The target is the HPr-rel-A system PqqD family peptide chaperone from Nitrosomonas sp.

Target sequence: MVEGFYPTQAHYSSFVEECWKTLNYGSLIIEEWDGEFTVFQPDAGKTHYLNEMSVQILIYIENNAPAALSTADICDYLVKKFQLQTDTAFPKQINKTLRRFDELGLVKQIS

Starting binder: MSKINIIKVSPEDSPEFKELMKEFKEENKEENGDDDDDEIFITVEFSDEQSAALHALLSKILKKRQ

In silico complex, binder last:
């Protein structure tokens, strides 16, 4: 008898259910030049280069505030926006990018 | 509702801005070479000096537009 023993959803898709919110206070300044971007954080005095794929994650999260977005939501958005053919590594790459954004103070993981 | 403030910099304003961004991106890529495989999502943190140079140039561009 295996009461409570089920394949856990955590092994199947747990990171795609992680949710993210902006940490921007209306203060991020983004400069765009020929499809390339710089992001300035005035509070930290830091500047980052982001390519278009990366900056679209930030823009999507900001445009949907105050609602949180999951990694899966962001993946679906990018796939549709850029008409991508993706493999199973793509959501992991998005999640890695979101974790880096969290470390830099651009977004916050809330679940 | 939150909104990101986006400033577009045209080639007419400062071709030097794009060249400097490219230079700094390449400099930091060499120091952070462990991310060379991730071509889909690129995030490069600039040094304080590089950031100051870029924003000085942006200020010059915006002042010129007056």
């Amino acid at each position: 008898m295996v009461e409570g023993f089920y394949p856990t959803q955590a092994h199947y898709s747990s990171f795609v259910e992680e949710c993210w919110k902006t940490l921007n206070y209306g203060s991020l300044i983004i400069e765009e030049w020929d499809g390339e971007f710089t992001v300035f954080q005035p509070d930290a005095g830091k500047t980052h280069y982001l390519n278009e794929m990366s900056v679209q994650i930030l823009i999507y999260i900001e445009n949907n505030a105050p609602a949180a977005l999951s990694t899966a939501d962001i993946c679906d958005y990018l796939v549709k926006k850029f008409q991508l053919q993706t493999d199973t590594a793509f959501p992991k790459q998005i999640n890695k990018t979101l974790r880096r954004f969290d470390e830099l103070g651009l977004v916050k993981q809330i679940s | 509702m939150s909104k990101i403030n986006i400033i577009k910099v045209s080639p007419e304003d400062s071709p030097e801005f794009k060249e400097l961004m490219k230079e700094f991106k390449e400099e930091n890529k060499e120091e952070n070479g462990d991310d060379d495989d991730d071509e889909i999502f690129i995030t490069v943190e600039f040094s304080d000096e590089q950031s100051a140079a870029l924003h000085a140039l942006l200020s010059k561009i915006l002042k010129k537009r007056q």

All structures here are computed, and every effect on binding is a prediction drawn from them, not a measurement.

## Mutant 1

The binder receives Ser2Lys, Lys8Tyr and Phe41Lys. Ser2 and Lys8 only graze the target, whereas Phe41 fills a largely hydrophobic target patch that includes Met53, Ile57, Leu78, Phe90 and Ile94.

The combination is predicted to be severely harmful, and no reliable pose emerges. A positive charge may be unwelcome at that patch, but no substitution can be singled out. The starting design remains the running best.

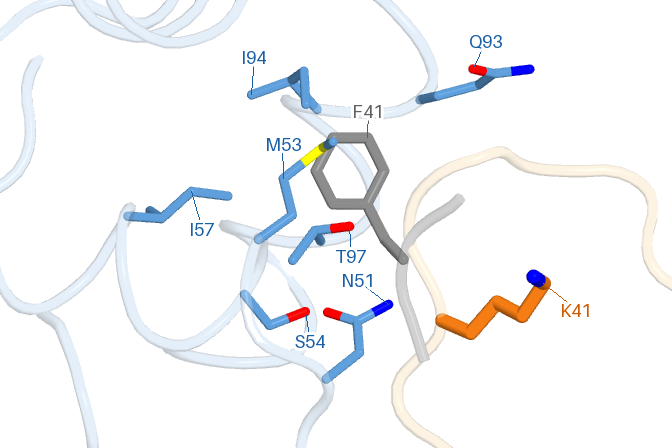
Phe41Lys near target Met53, Ile57 and Ile94, with the old side chain gray, the new one orange and target residues blue. Here and below, any dashes link polar atoms that lie close in one sampled model; the text goes by what most predictions agree on, which may be fewer bonds.

## Mutant 2

Next come Ile4Val, Ile6Met and Lys18Asn. Ile4 rests on target Ile59 and Glu62, Ile6 on target Ile30 and Glu32, and Lys18 touches target Trp33 while forming a salt bridge with Asp34.

The set is predicted to be neutral and is not kept. Val4 and Met6 both reach target Ile30, probably preserving the hydrophobic cover. Asn18 still touches Trp33, and the lost salt bridge has no evident net cost here.

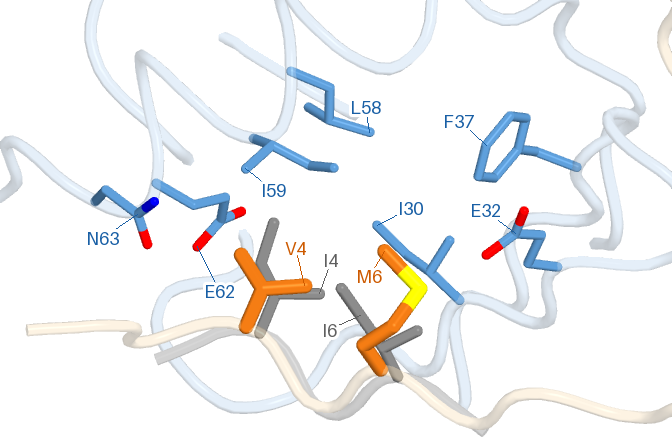
Ile4Val and Ile6Met beside target Ile30, Glu32, Ile59 and Glu62.

## Mutant 3

This mutant combines Ser2Asn, Val44Met and Leu54Val. Ser2 is peripheral and Leu54 has no lasting target contact. Val44, in the binder's second strand, lies against target Tyr49 and shares backbone hydrogen bonds with it.

These substitutions are predicted to be beneficial, and all enter the running best. Met44 keeps both interactions, while Asn2 and Val54 only brush the target. Flexible methionine may fit the tyrosine ring better, though the contacts give no clear explanation.

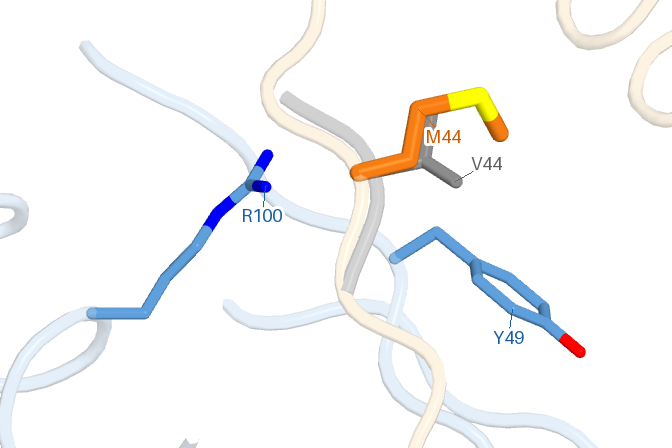
Val44Met next to target Tyr49 and Arg100.

## Mutant 4

The substitutions are Ile7Leu, Thr43Val and Phe46Leu. Ile7 pairs its backbone with target Ile30 and Glu32, and Thr43 touches target Arg100. Phe46 pairs with target Thr47 and also contacts Thr38, His48 and Tyr49.

Together they are predicted to be helpful and are carried forward. Both leucines retain the backbone bonds, though Leu46 touches only Thr47. Val43 adds target Leu50 and Phe101. Replacing threonine's hydroxyl with a methyl plausibly suits these nonpolar neighbors, although its contribution is not isolated.

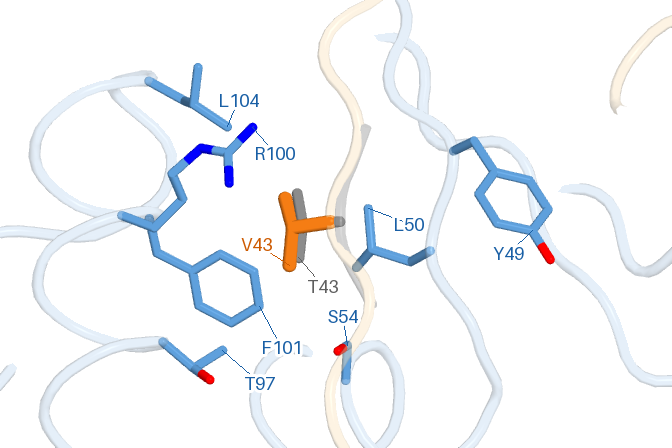
Thr43Val among target Leu50, Arg100 and Phe101.

## Mutant 5

Here the binder takes Lys3His, Lys18Val and Leu46Val. Lys3 skims target Asn63, and Leu46 sits on target Thr47. In the running best, Lys18 now forms salt bridges with both Asp34 and Glu36 of the target.

This mutant is predicted to be deleterious and is dropped. His3 stays marginal and Val46 adds target His48, but Val18 loses contact altogether. Giving up both salt bridges is a likely cost, perhaps greater than losing the single one in mutant 2.

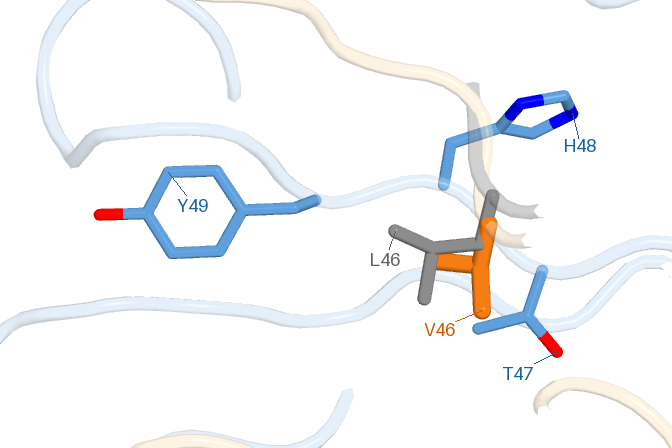
Leu46Val alongside target Thr47, His48 and Tyr49.

## Mutant 6

Pro15Ile alone alters a residue in the binder's first helix that has no persistent contact with the target.

It is predicted to be beneficial and joins the running best. Ile15 makes no contact either, but binder Pro11 and Ser14 now reach target Asp34 and Trp33, respectively. The effect is presumably indirect: removing proline's backbone constraint may let this segment settle against the target.

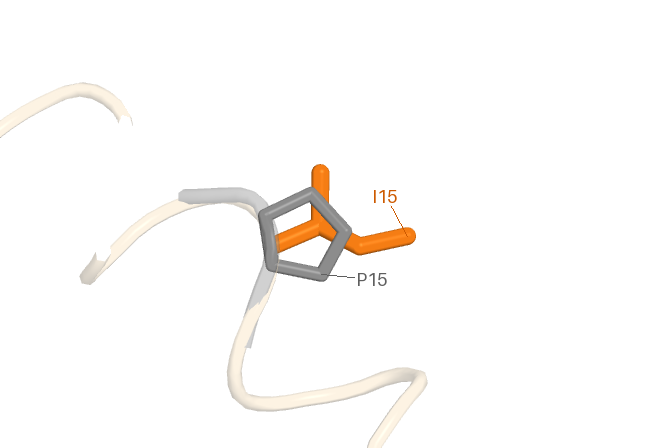
Pro15Ile, with no target residue close enough to be drawn.

## Mutant 7

Lys18Thr, Val43Ile and Ser51Asp are made together. Lys18 engages target Asp34 and Glu36, Val43 nestles against target Leu50, Arg100 and Phe101, and Ser51 lightly touches target Thr47.

The trio is predicted to be harmful, so the running best stands. Ile43 keeps the same partners and Asp51 gains a hydrogen bond to Thr47, but Thr18 no longer reaches the target. As in mutant 5, suspicion falls on the missing pair of salt bridges.

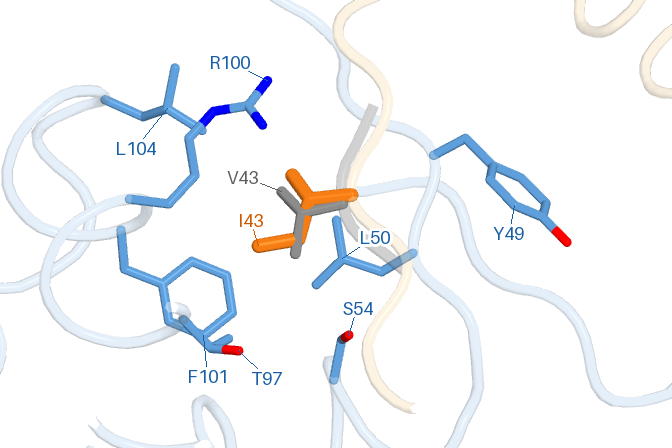
Val43Ile facing target Leu50, Arg100 and Phe101.

## Mutant 8

Lys8His changes a binder loop residue that leans on target Glu32.

The swap is predicted to be harmless, with no gain, and is not adopted. His8 keeps the contact and adds a hydrogen bond to Glu32. Such a bond may earn little if it merely replaces bonds to water.

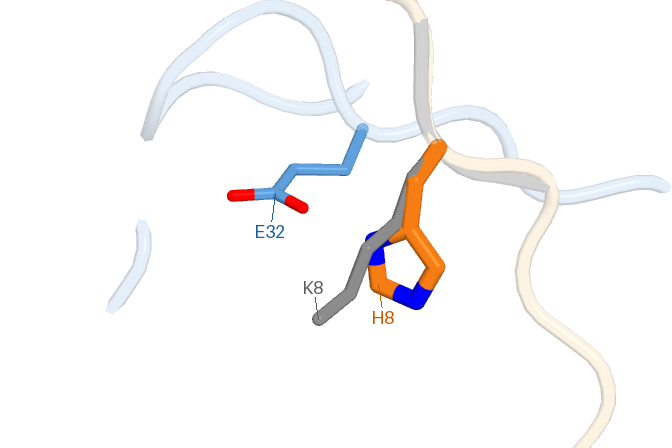
Lys8His beside target Glu32.

## Mutant 9

Ile4Pro, Lys18Arg and Lys25Phe come next. Ile4 contacts target Tyr25, Ile59, Glu62 and Asn63. Lys18 bridges to the two target acids, and Lys25 lies on target Tyr49.

Their net effect is predicted to be neutral, and none is retained. Pro4 makes only faint contact, Phe25 stays on Tyr49, and Arg18 preserves both salt bridges. Positive charge with a long reach seems to matter more at position 18 than lysine itself.

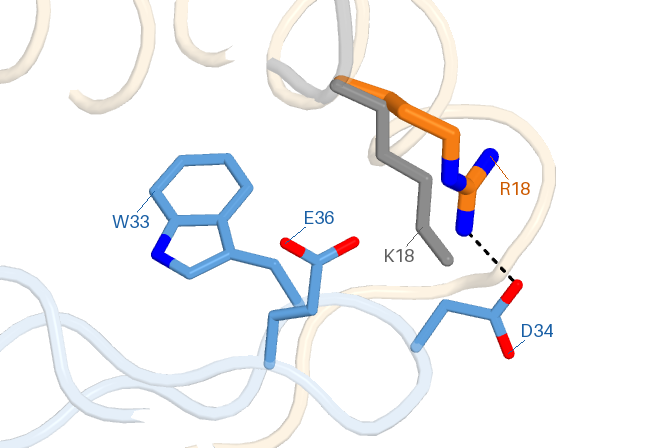
Lys18Arg near target Trp33, Asp34 and Glu36.

## Mutant 10

This mutant carries Ile4Thr, Leu7Ile and Val43Pro. Ile4 covers the surface around target Ile59, Leu7 pairs with the target strand at Ile30 and Glu32, and Val43 sits by target Leu50 and Phe101.

It is predicted to be deleterious and is set aside. Thr4 hydrogen-bonds to target Glu62, Ile7 keeps the pairing, and Pro43 adds target Leu104. However, binder Ile40 loses target Met53, and binder Phe41 loses target Ile57 and Leu78. Proline may distort the strand and shift the preceding loop.

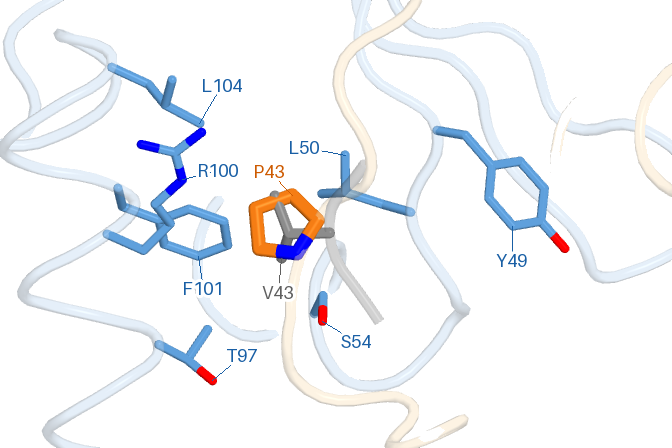
Val43Pro amid target Leu50, Arg100, Phe101 and Leu104.

## Mutant 11

Asn5Ser accompanies Lys18Leu and Leu46Glu. Asn5 grazes target Ile30, Lys18 holds target Asp34 and Glu36, and Leu46 both touches and pairs with target Thr47.

The result is predicted to be strongly deleterious, with no trustworthy pose, and is discarded. Leucine cannot form salt bridges, and glutamate brings charge to a position so far held by hydrophobic residues. Either or both could be responsible.

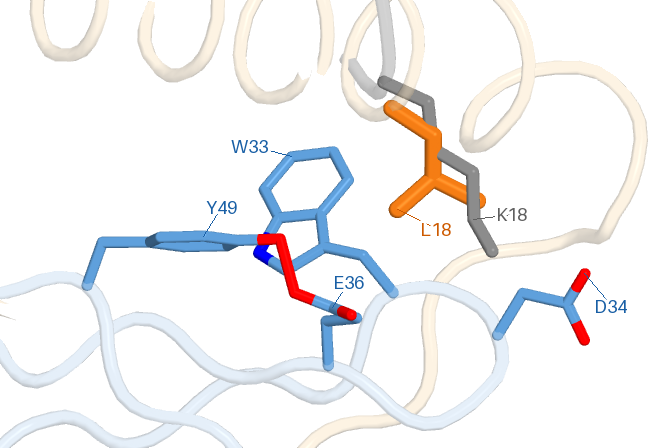
Lys18Leu in the vicinity of target Trp33, Asp34 and Glu36.

## Mutant 12

The binder now takes Ile6Ser, Glu39Pro and Ile40Glu. Ile6 contacts target Ile30, Glu32 and Phe37, and Glu39 forms a salt bridge with target Lys96. Ile40 lies on target Met53 and Phe90, its backbone bonded to Asn51.

These changes are predicted to be harmful and go no further. Ser6 loses contact, Pro39 forfeits the salt bridge, and Glu40 keeps only the backbone bond. Stripping nonpolar contact from two sites probably contributes, but the three losses cannot be separated.

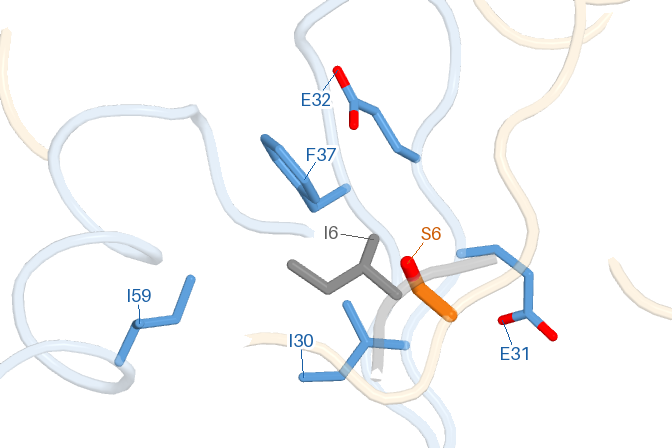
Ile6Ser near target Ile30, Glu32 and Phe37.

## Mutant 13

Ser51Thr adds a methyl group to a residue in the binder's second helix that just reaches target Thr47.

This substitution is predicted to be neutral, leaving the running best unchanged. Thr51 sits more fully against Thr47, but the added contact is apparently too small to matter.

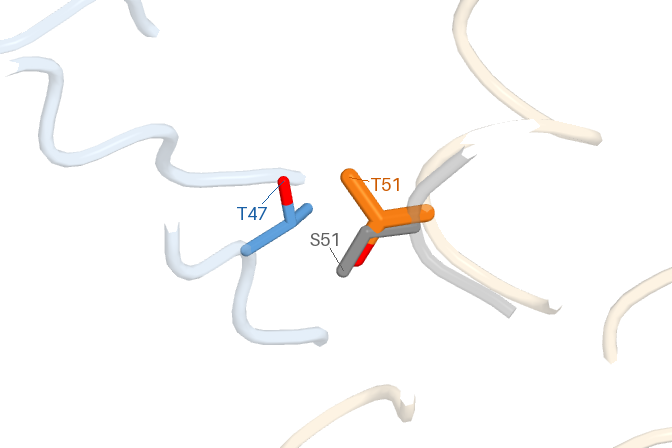
Ser51Thr next to target Thr47.

## Mutant 14

Phe41Asp is combined with Glu45Ala and Ser51Ala. Phe41 occupies the target patch around Met53 and Phe90. Glu45 forms a salt bridge with target Lys46 and touches His48 and Leu104, while Ser51 skims target Thr47.

Overall, the mutant is predicted to be neutral and is not kept. Asp41 leaves the patch, and all three new residues only brush the target. The contacts do not explain this tolerance. It does suggest that losing the aromatic ring is not enough to account for mutant 1.

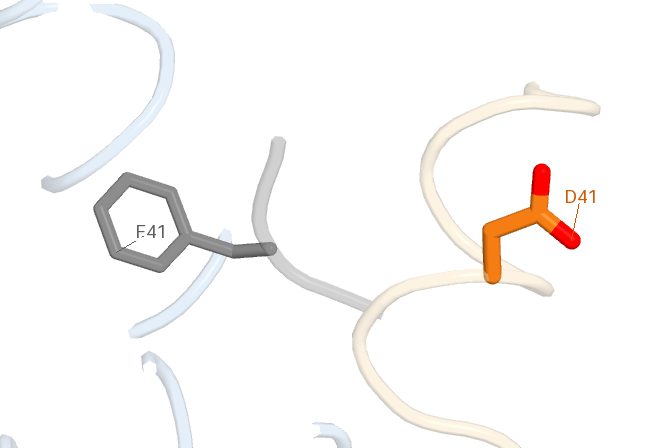
Phe41Asp, with the old binder laid onto the new pose and no target residue close enough to be drawn.

## Mutant 15

The substitutions here are Lys18Arg, Val43Glu and Ile61Val. Lys18 pairs with the target's acidic residues, Val43 contacts target Leu50, Arg100 and Phe101, and Ile61 rests on target Trp33.

They are predicted to be harmless but no better, and are left behind. Arg18 again keeps both salt bridges, while Val61 largely withdraws from Trp33. Glu43 retains valine's partners and forms a salt bridge with Arg100, which may offset the cost of placing charge beside nonpolar residues.

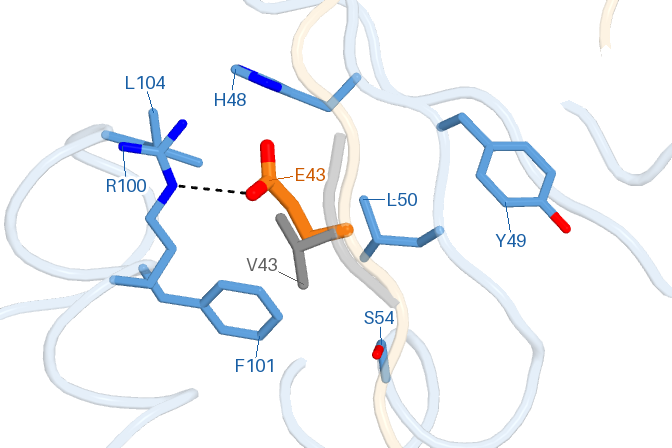
Val43Glu among target Leu50, Arg100, Phe101 and Leu104.

## Mutant 16

Met1Ser, Val9Pro and Asp13Glu alter the binder's N-terminal region. Met1 has no stable contact, and Asp13 grazes target Trp33. Val9 touches Trp33 and bonds through its backbone to target Glu32.

The combination is predicted to be helpful and becomes the running best. Pro9 gives up that bond but contacts target Trp33 and Asp34, while Ser1 and Glu13 make little or no contact. Binder Lys3 gains target Tyr25 and Gly26, and binder Ile6 leaves target Ile30. The first strand seems to shift into a better fit, though which substitution drives this is unknown.

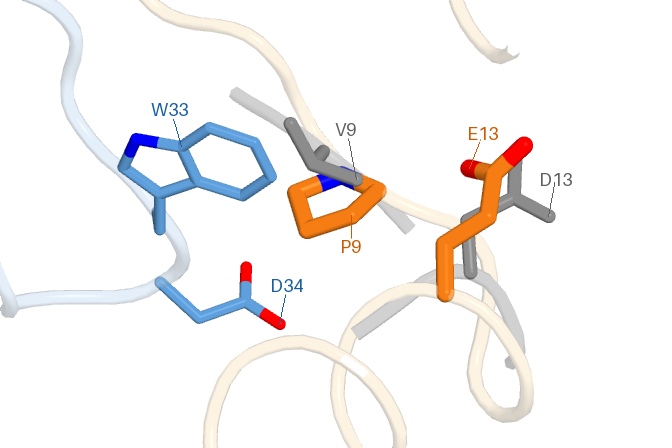
Val9Pro and Asp13Glu near target Trp33 and Asp34, with the old binder laid onto the new pose.

## Mutant 17

This mutant introduces Glu23Lys, Asp36Lys and Ile42Pro. Neither acidic residue steadily contacts the target. Ile42 lies against target Tyr49 and Asn51, and its backbone hydrogen-bonds to Asn51 and Ser54.

The set is predicted to be deleterious and is not taken up. Lys23 stays clear, Lys36 approaches the like charge of target Arg100, and Pro42 touches only Asn51, with the backbone bonds gone. Proline has no amide hydrogen to donate, so broken pairing is a likely cause, perhaps compounded by repulsion.

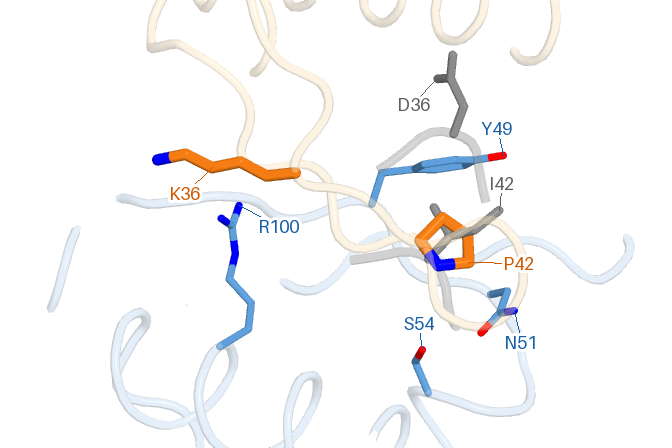
Ile42Pro and Asp36Lys with target Tyr49, Asn51, Ser54 and Arg100.

## Mutant 18

Ile40Lys replaces the binder loop residue that covers target Met53 and Phe90 and bonds through its backbone to Asn51.

It is predicted to be neutral and is not adopted. Lys40 preserves all three contacts. Its long hydrocarbon stem can probably stand in for isoleucine, as the shorter glutamate of mutant 12 did not.

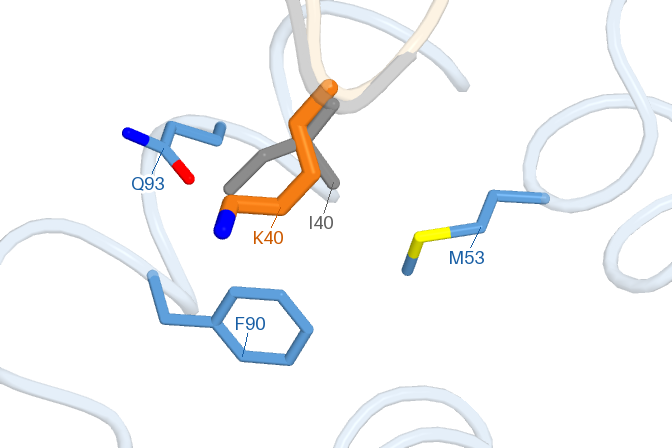
Ile40Lys beside target Met53, Phe90 and Gln93.

## What the predictions favor

The overall best is mutant 16, which is predicted to bind far better than the starting design. It carries Met1Ser, Ser2Asn, Ile7Leu, Val9Pro, Asp13Glu, Pro15Ile, Thr43Val, Val44Met, Phe46Leu and Leu54Val.

Final binder: SNKINILKPSPEESIEFKELMKEFKEENKEENGDDDDDEIFIVMELSDEQSAAVHALLSKILKKRQ

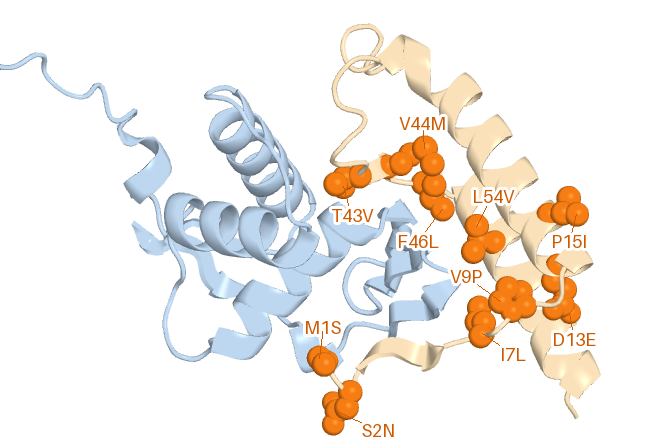
The final complex, with the target pale blue, the binder pale orange and side chains that differ from the start as orange spheres.

The predictions favor a binder that pairs its backbone with two target strands. Binder Asn5 and Leu7 run along target Ile30 to Glu32, while binder Ile42, Met44 and Leu46 pair with target Asn51, Tyr49 and Thr47. Hydrophobic side chains suit positions 42, 44 and 46, and binder Pro9, Phe17, Leu57, Leu58 and Ile61 gather around target Trp33.

Position 43 appears to suit valine against target Leu50 and Phe101, though a glutamate reaching Arg100 is tolerated. Position 18 favors lysine or arginine facing target Asp34 and Glu36, with the Glu36 salt bridge persisting in the final model. Position 40 accepts isoleucine or lysine over target Met53 and Phe90. Phe41 makes extensive contact, yet is not shown to be essential.

The features to avoid, all inferred from combined substitutions, are proline at 42 or 43, valine, threonine or leucine at 18, lysine at 36 or 41, and acid at 40 or 46. Proline must be judged site by site: the predictions favor a design that has it in the loop at 9 and lacks it in the helix at 15.